The target is the biotin carboxyl carrier protein of Corynebacterium, or possibly one domain of it. The binding site spans several β-strands and their neighbouring loops.

Target sequence: MGKNIAEQKHKEECDKVKTMFICAPFAGIVHYHVSPGQKIATGELVASVEAVKLEAPLVAPGPGVVAVVHYEDHVDVSGGDKLLELKEAE

Starting 90-residue minibinder: SLENEIRRVARIIAERLKDGDLSEKKMQSVVNEVKEKYGASIEVIAAAIGRVLEKMALRKVENGEPPRLNIVRFNFDGNTYAFVMDARPQ

Here is the predicted structure of the unmutated complex.
Amino acid sequence: MGKNIAEQKHKEECDKVKTMFICAPFAGIVHYHVSPGQKIATGELVASVEAVKLEAPLVAPGPGVVAVVHYEDHVDVSGGDKLLELKEAE
Amino acid sequence: SLENEIRRVARIIAERLKDGDLSEKKMQSVVNEVKEKYGASIEVIAAAIGRVLEKMALRKVENGEPPRLNIVRFNFDGNTYAFVMDARPQ
Repeated sequence: MGKNIAEQKHKEECDKVKTMFICAPFAGIVHYHVSPGQKIATGELVASVEAVKLEAPLVAPGPGVVAVVHYEDHVDVSGGDKLLELKEAE
Repeated sequence: SLENEIRRVARIIAERLKDGDLSEKKMQSVVNEVKEKYGASIEVIAAAIGRVLEKMALRKVENGEPPRLNIVRFNFDGNTYAFVMDARPQ
């Protein structure tokens, strides 16, 4: 009898473009510095979150293209909220 | 309730990260644990991480420690989530 190799091997994923969600590190007011369609380099400032005691500049963790901006500029967000979607480049 | 679930997951995550290891490997392991063991949704996990990171940032500010850029990232159901933690005092 043949062995079930398919259960032991990971099937190749068809989706070769990865989506990266950039999330708010804490609650505050979001300030966007990029727009949908914009190409982004690693380390580029994409947004910031301003709280009462804290401010966090958010830089791109890797290169990509801005696909979605989830909120209007200058609105309140909560920690963990998805602020941006990037399409990662290899 | 959702709030109670976020609090529970945040407590677990904080315990796992108390050594200060925020590497992608460590974060992925912690996320996998809470997903599989507690059935936590991505919304709960992201909110819980935001709470843990906010506490860490506030403690650093209280102690007069300089901010350091940390990129906390993990995969969940084929997507990458990133928290950029370069929090600074207001």

Nothing here is measured experimentally, and all structures and binding effects are computed predictions. Each trial modifies the best design so far and is compared with it.

Q: What does E54D + Q90M, in the binder's third helix and at its C-terminus, do?

A: It is predicted to diminish binding sharply. Asp54 still meets target Phe26. Met90 keeps a backbone hydrogen bond with target Lys53, but its nonpolar side chain cannot reproduce Gln90's bonds to target Glu50 and the Ala51 backbone. Binder Ala57 and Leu58 also lose target Leu54, which binder Val61 now touches. Either substitution could be responsible.

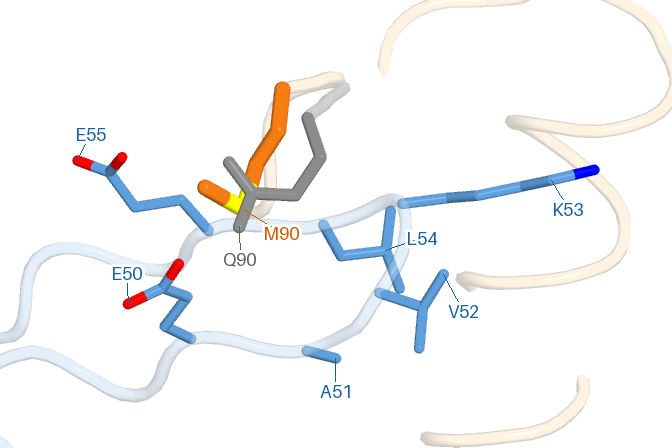
Q90M beside target Glu50 to Glu55, with the old side chain gray, the new one orange and target residues blue. Here and below, any dashes link polar atoms that lie close in one sampled model; the description keeps to bonds found in a majority of the models.

Q: How does N79I + Y81E + Q90S, in the second strand and at the terminus, fare?

A: Predicted binding is much weaker. Ile79 stays against target Phe21, while Ser90 gives up target Glu50 and bonds to the nearby target backbone. Glu81 gains a salt bridge with target Lys82 but loses Tyr81's contact with Phe21. The new charge pair may be poor compensation for that aromatic packing.

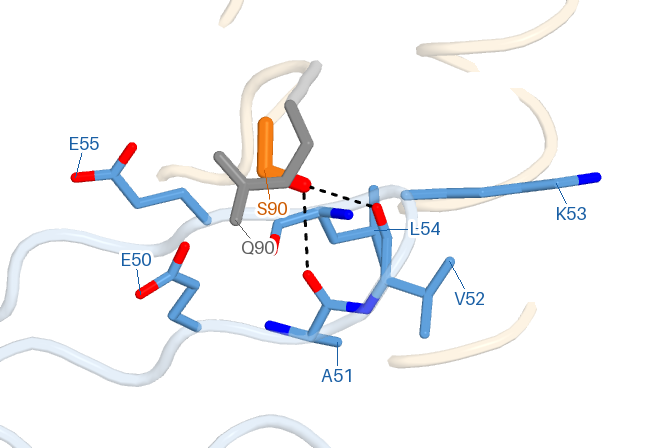
Q90S with target residues Glu50 to Glu55.

Q: What follows from R73F + R88K, in the first strand and the C-terminal tail?

A: This variant is a poorer predicted binder. Phe73 rests against target Met20 and Pro61, which Arg73 only grazes, and Lys88 preserves the backbone bond with target Glu55. Binder Pro67 gains target Leu54, while binder Gln90 loses packing against target Glu50. These modest shifts do not clearly explain the decline.

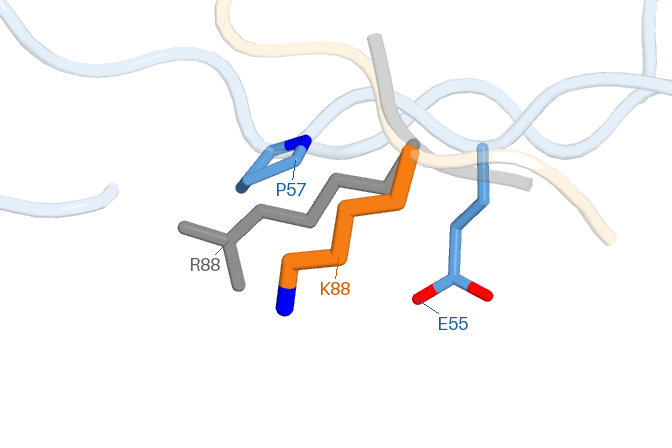
R88K near target Glu55 and Pro57.

Q: What is the effect of F83W + D86N + P89A, in the second strand and tail?

A: The combination is predicted to be very damaging. Phe83 lies against target Cys23, Ala24 and Gly80. The larger Trp83 keeps Cys23 and Gly80, reaches Pro25 and hydrogen-bonds to Ala24's backbone. Asn86 sits more loosely against target Pro57 than Asp86 does, and position 89 remains peripheral. Tryptophan's bulk may disturb the tail, although binder Arg88 gains a salt bridge with target Glu55.

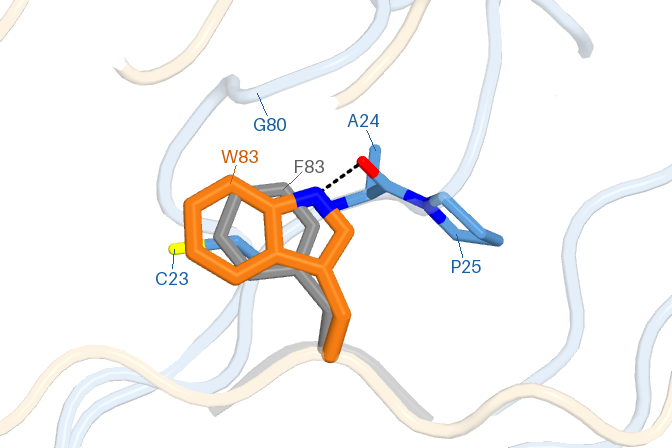
F83W among target Cys23, Ala24, Pro25 and Gly80.

Q: How does L58H + Q90R, in the third helix and at the terminus, compare?

A: It is predicted to impair binding. Arg90 forms a salt bridge with target Glu50 and keeps the backbone bonds to target Ala51 and Lys53. However, His58 loses leucine's contact with Lys53, and binder Ala57 leaves target Leu54. A polar ring may cover this loop less well than leucine.

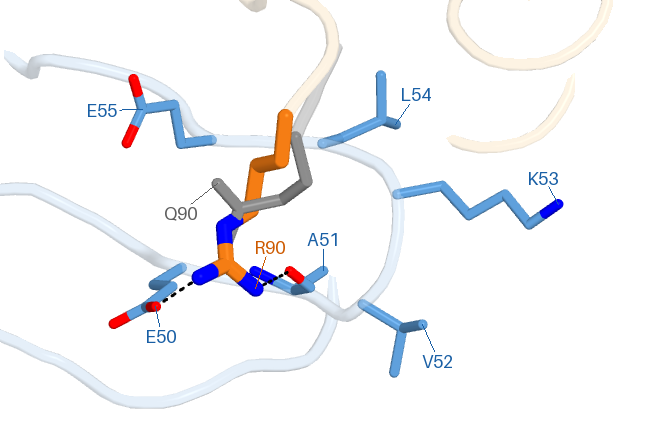
Q90R alongside target Glu50 to Glu55.

Q: What happens with F83D + Q90F, in the second strand and at the terminus?

A: Predicted binding is far weaker, and the complex cannot be modelled reliably. By inference, Asp83 puts a charge where a ring lay against target Cys23 and Ala24, while Phe90 removes the amide that bonded to target Glu50.

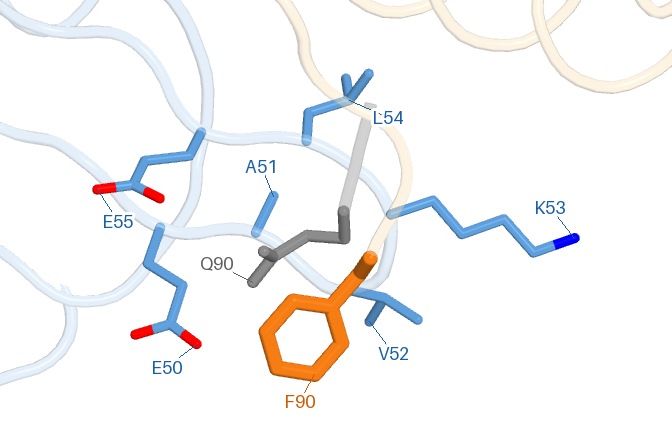
Q90F with target residues Glu50 to Glu55.

Q: Where does L58Q + R73F, in the third helix and first strand, lead?

A: It gives a much poorer predicted binder. Phe73 again meets target Met20 and Pro61, but Gln58 loses target Lys53 and only brushes Leu54. Binder Ala57 loses Leu54, and binder Gln90 its hydrogen bond to target Glu50. A polar position 58 is again suspect, though R73F has also featured in an earlier decline.

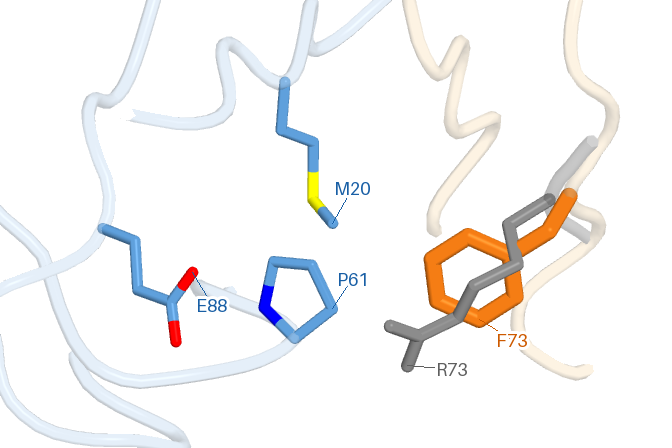
R73F near target Met20, Pro61 and Glu88.

Q: What comes of E36D + R73M + D86N, in the second helix, first strand and tail?

A: It is predicted to improve binding, and all three substitutions carry forward. Position 36 has no lasting target contact, Met73 skims target Met20 and Pro61 as arginine did, and neutral Asn86 retains target Pro57. The gains are indirect: binder Val61 meets target Leu54, and binder Arg88 forms a salt bridge with target Glu55. Both have also appeared in poorer variants, so the cause is unclear. D86N alone now seems an unlikely explanation for the F83W variant's decline.

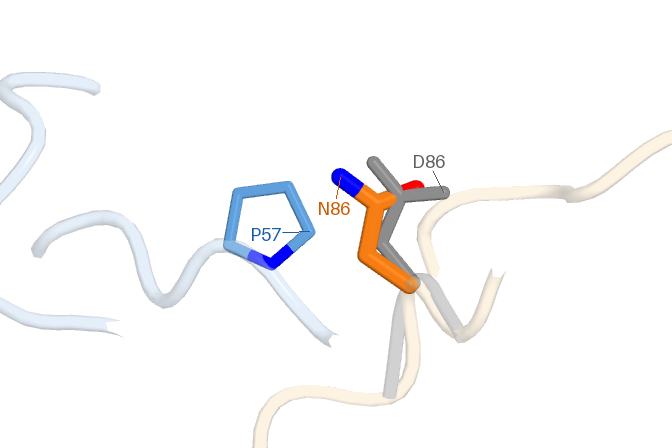
D86N beside target Pro57.

Q: What does A82P + F83E + N86M, in the second strand and tail, do?

A: It is predicted to impair binding severely, and no dependable binding arrangement emerges. Ala82's backbone pairs with target Phe21 and Cys23, and proline lacks the amide hydrogen that such pairing uses. Glu83 again swaps a ring for an acid, while Met86 replaces a small polar residue beside target Pro57. The strand substitutions are the likeliest causes.

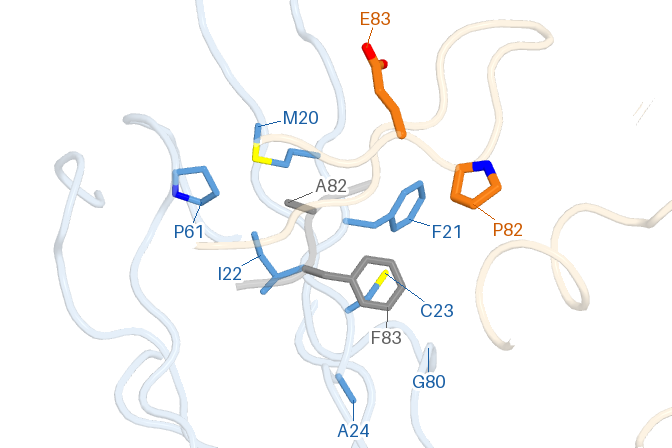
A82P and F83E overlaid on the earlier design's pose, with target Met20 to Ala24, Pro61 and Gly80.

Q: How does L53Y + Q90H, in the third helix and at the terminus, turn out?

A: Predicted binding is considerably weaker. Tyr53, like leucine, only grazes target Pro25. His90 still hydrogen-bonds to target Glu50 but loses Val52 and the Ala51 backbone. Contacts also reshuffle: binder Val61, Ile71 and Asn86 lose packing, while Pro67, Met73 and Met85 gain some. One of the new rings may shift how the binder sits.

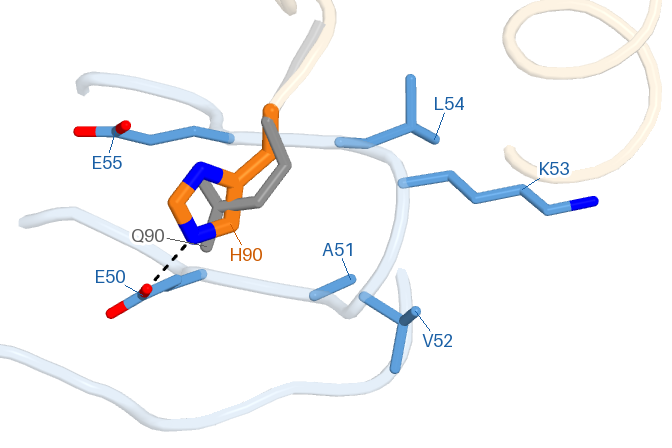
Q90H next to target Glu50 to Glu55.

Q: What is the result of A46L + A48G, both in the third helix?

A: The pair is predicted to boost binding and joins the best design so far. Ala46 reaches only target Gly80, whereas Leu46 also meets Cys23 and Lys82, plausibly filling spare room with nonpolar surface. Gly48 stays out of the interface, and binder Gln90 loses its bond to target Ala51's backbone. Leucine is the likelier contributor, although it is not tested alone.

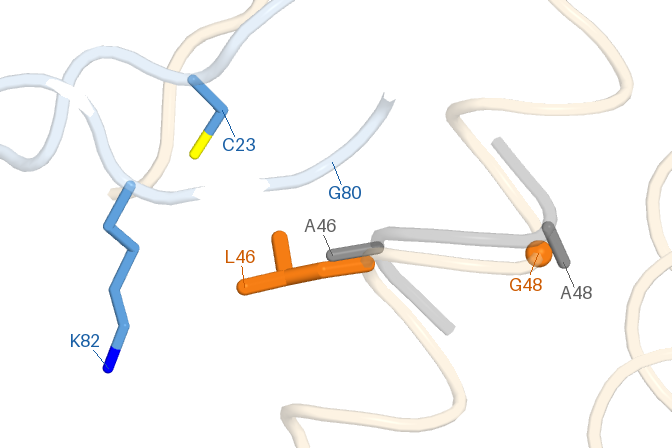
A46L and A48G, with target Cys23, Gly80 and Lys82.

Q: What about E54L + A87G, in the third helix and tail?

A: This is a far poorer predicted binder. The new leucine touches target Phe26 just as glutamate does. Gly87 loses alanine's faint contact with that ring, and packing against target Glu55 passes from binder Arg88 to Gln90. Glycine may loosen the tail, but the contacts hardly explain so large a drop.

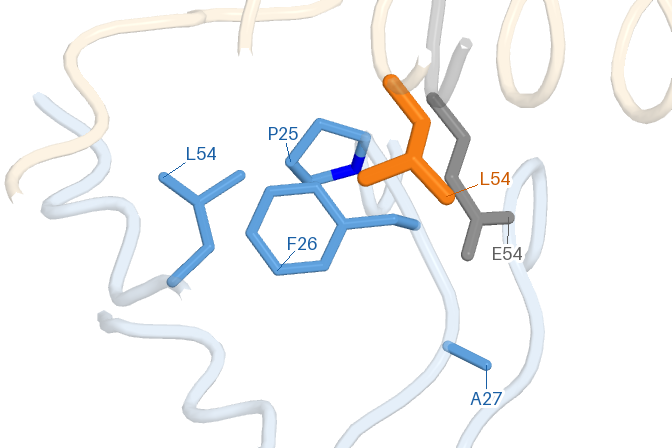
E54L near target Pro25, Phe26, Ala27 and Leu54.

Q: How does E54K + E62D, both in the third helix, perform?

A: It is predicted to diminish binding greatly. Lys54 keeps target Phe26, while the shorter Asp62 loses glutamate's light touch on target Lys53. Binder Val61 leaves target Leu54, and binder Asn86 and Arg88 lose packing against target Pro57. Aspartate, leucine and lysine at binder position 54 all accompany large declines, suggesting that both glutamate's length and charge matter, though each comes with another substitution.

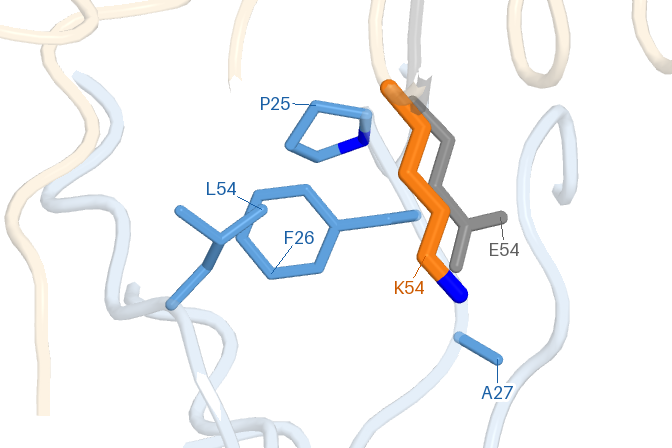
E54K near target Pro25, Phe26, Ala27 and Leu54.

Q: What does N79Y + P89E + Q90S, in the second strand and tail, bring?

A: It is predicted to be tolerated, with essentially no change, and is not adopted. Tyr79 keeps target Phe21 and adds Lys16 and Thr19, while Glu89 remains peripheral. Ser90 trades target Glu50 for backbone bonds to Ala51, Val52 and Leu54. Binder Ala57 gains target Leu54, but binder Leu46 loses target Cys23, so gains and losses may cancel. Serine's acceptability here points toward Y81E or N79I in the earlier Q90S trial.

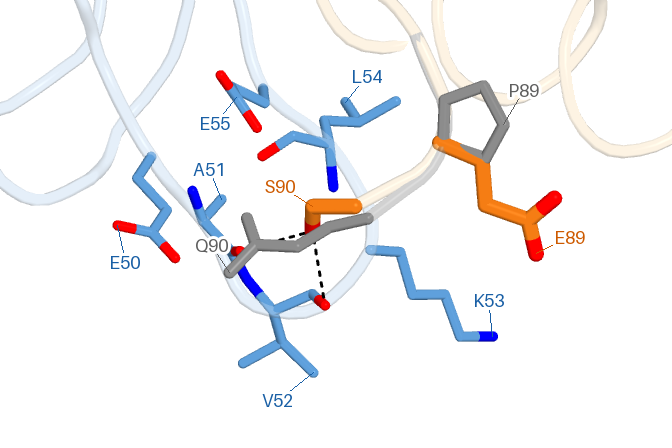
Q90S and P89E, with target Glu50 to Glu55.

Q: What is the effect of A87Q + R88E, both in the tail?

A: Predicted binding is much weaker. Arg88 lies against target Glu55 and Pro57, holding Glu55 through both a backbone bond and a salt bridge. Neither Glu88 nor Gln87 keeps a stable target contact. Binder Gln90 also loses target Glu50, and binder Val61 loses target Leu54. Repulsion between the new acid and Glu55 plausibly pushes the tail away.

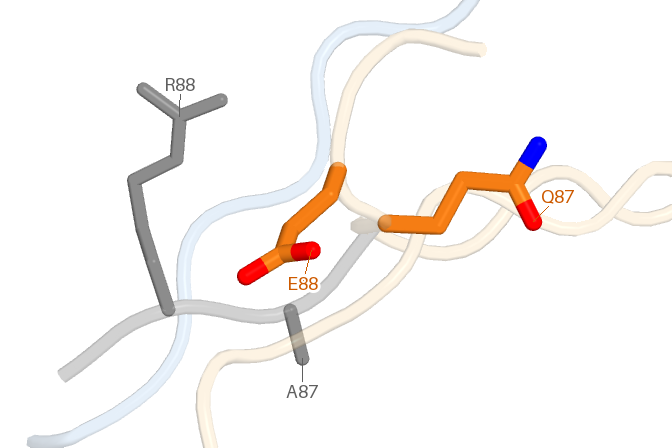
R88E and A87Q, with the old binder overlaid on the new pose and no target residue near enough to draw.

Q: How does R8I + N70Q + A82V, in the first helix and both strands, fare?

A: It is predicted to be advantageous and becomes the best design so far. Positions 8 and 70 stay clear of the target. Val82 preserves alanine's backbone pairing with target Phe21 and Cys23 and adds packing against Met20, Ile22 and Pro61. Binder Asn86 also gains a hydrogen bond to target Pro57's backbone. Valine suits β-strands and this nonpolar patch, making it the probable, though unisolated, contributor.

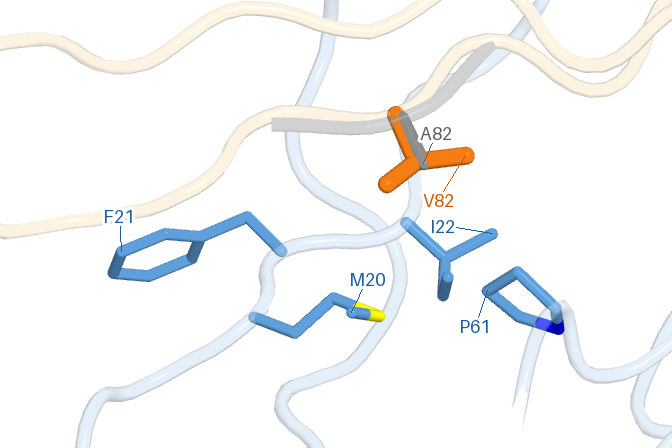
A82V among target Met20, Phe21, Ile22 and Pro61.

Q: What follows from A47L + L58D + V84M, in the third helix and second strand?

A: The set is predicted to impair binding. Leu47 gains target Gly80, and Met84 extends valine's contact with target Leu58 to Ile22 and Val59. Yet Asp58 scarcely reaches target Leu54, and binder Leu69 and Ile71 lose target Val59 and Pro61. Methionine may crowd its neighbours, and aspartate, like the earlier polar replacements, probably suits Leu54 poorly.

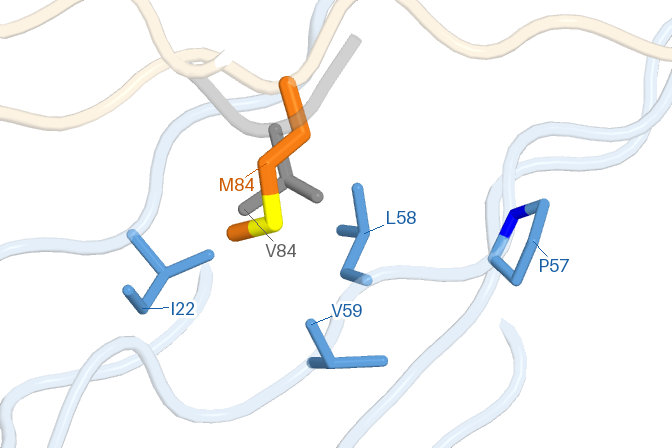
V84M with target Ile22, Pro57, Leu58 and Val59.

The best design overall carries R8I + E36D + A46L + A48G + N70Q + R73M + A82V + D86N. It is a far better predicted binder than the start, with a confidently modelled interface.

Final sequence: SLENEIRIVARIIAERLKDGDLSEKKMQSVVNEVKDKYGASIEVILAGIGRVLEKMALRKVENGEPPRLQIVMFNFDGNTYVFVMNARPQ

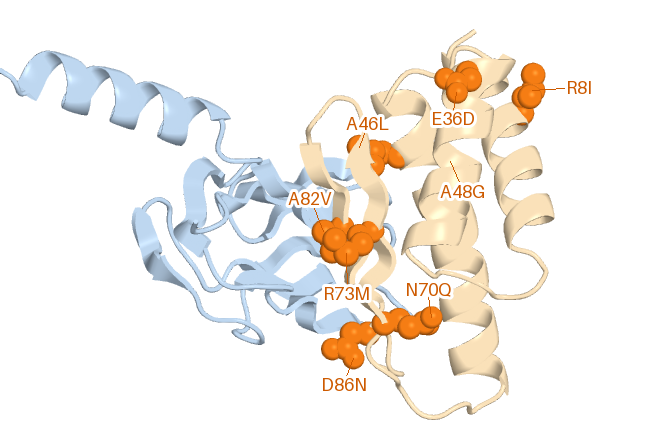
The final complex, with the target pale blue, the binder pale orange and side chains that differ from the start as orange spheres.

The predictions favor a binder strand whose Thr80 and Val82 pair with the target backbone at Thr19, Phe21 and Cys23. Around it they favor nonpolar packing: binder Val82 against target Met20, Ile22 and Pro61, binder Tyr81 against target Phe21, and binder Phe83 and Leu46 against target Cys23 and Gly80. Binder Leu69, Ile71 and Val84 cover target Val59, Pro61 and Leu58, respectively.

On the third helix, they favor Glu54 beside target Phe26 and Leu58 against target Leu54. In the tail, they favor Asn86 at target Pro57, Arg88 along target Glu55, and a hydrogen-bonding glutamine, or possibly serine, at position 90. With the caveat that substitutions are always tested in groups, they disfavor proline at binder position 82, acids at 81, 83 and 88, tryptophan at 83, phenylalanine at 73, polar residues at 58 and nonpolar ones at 90.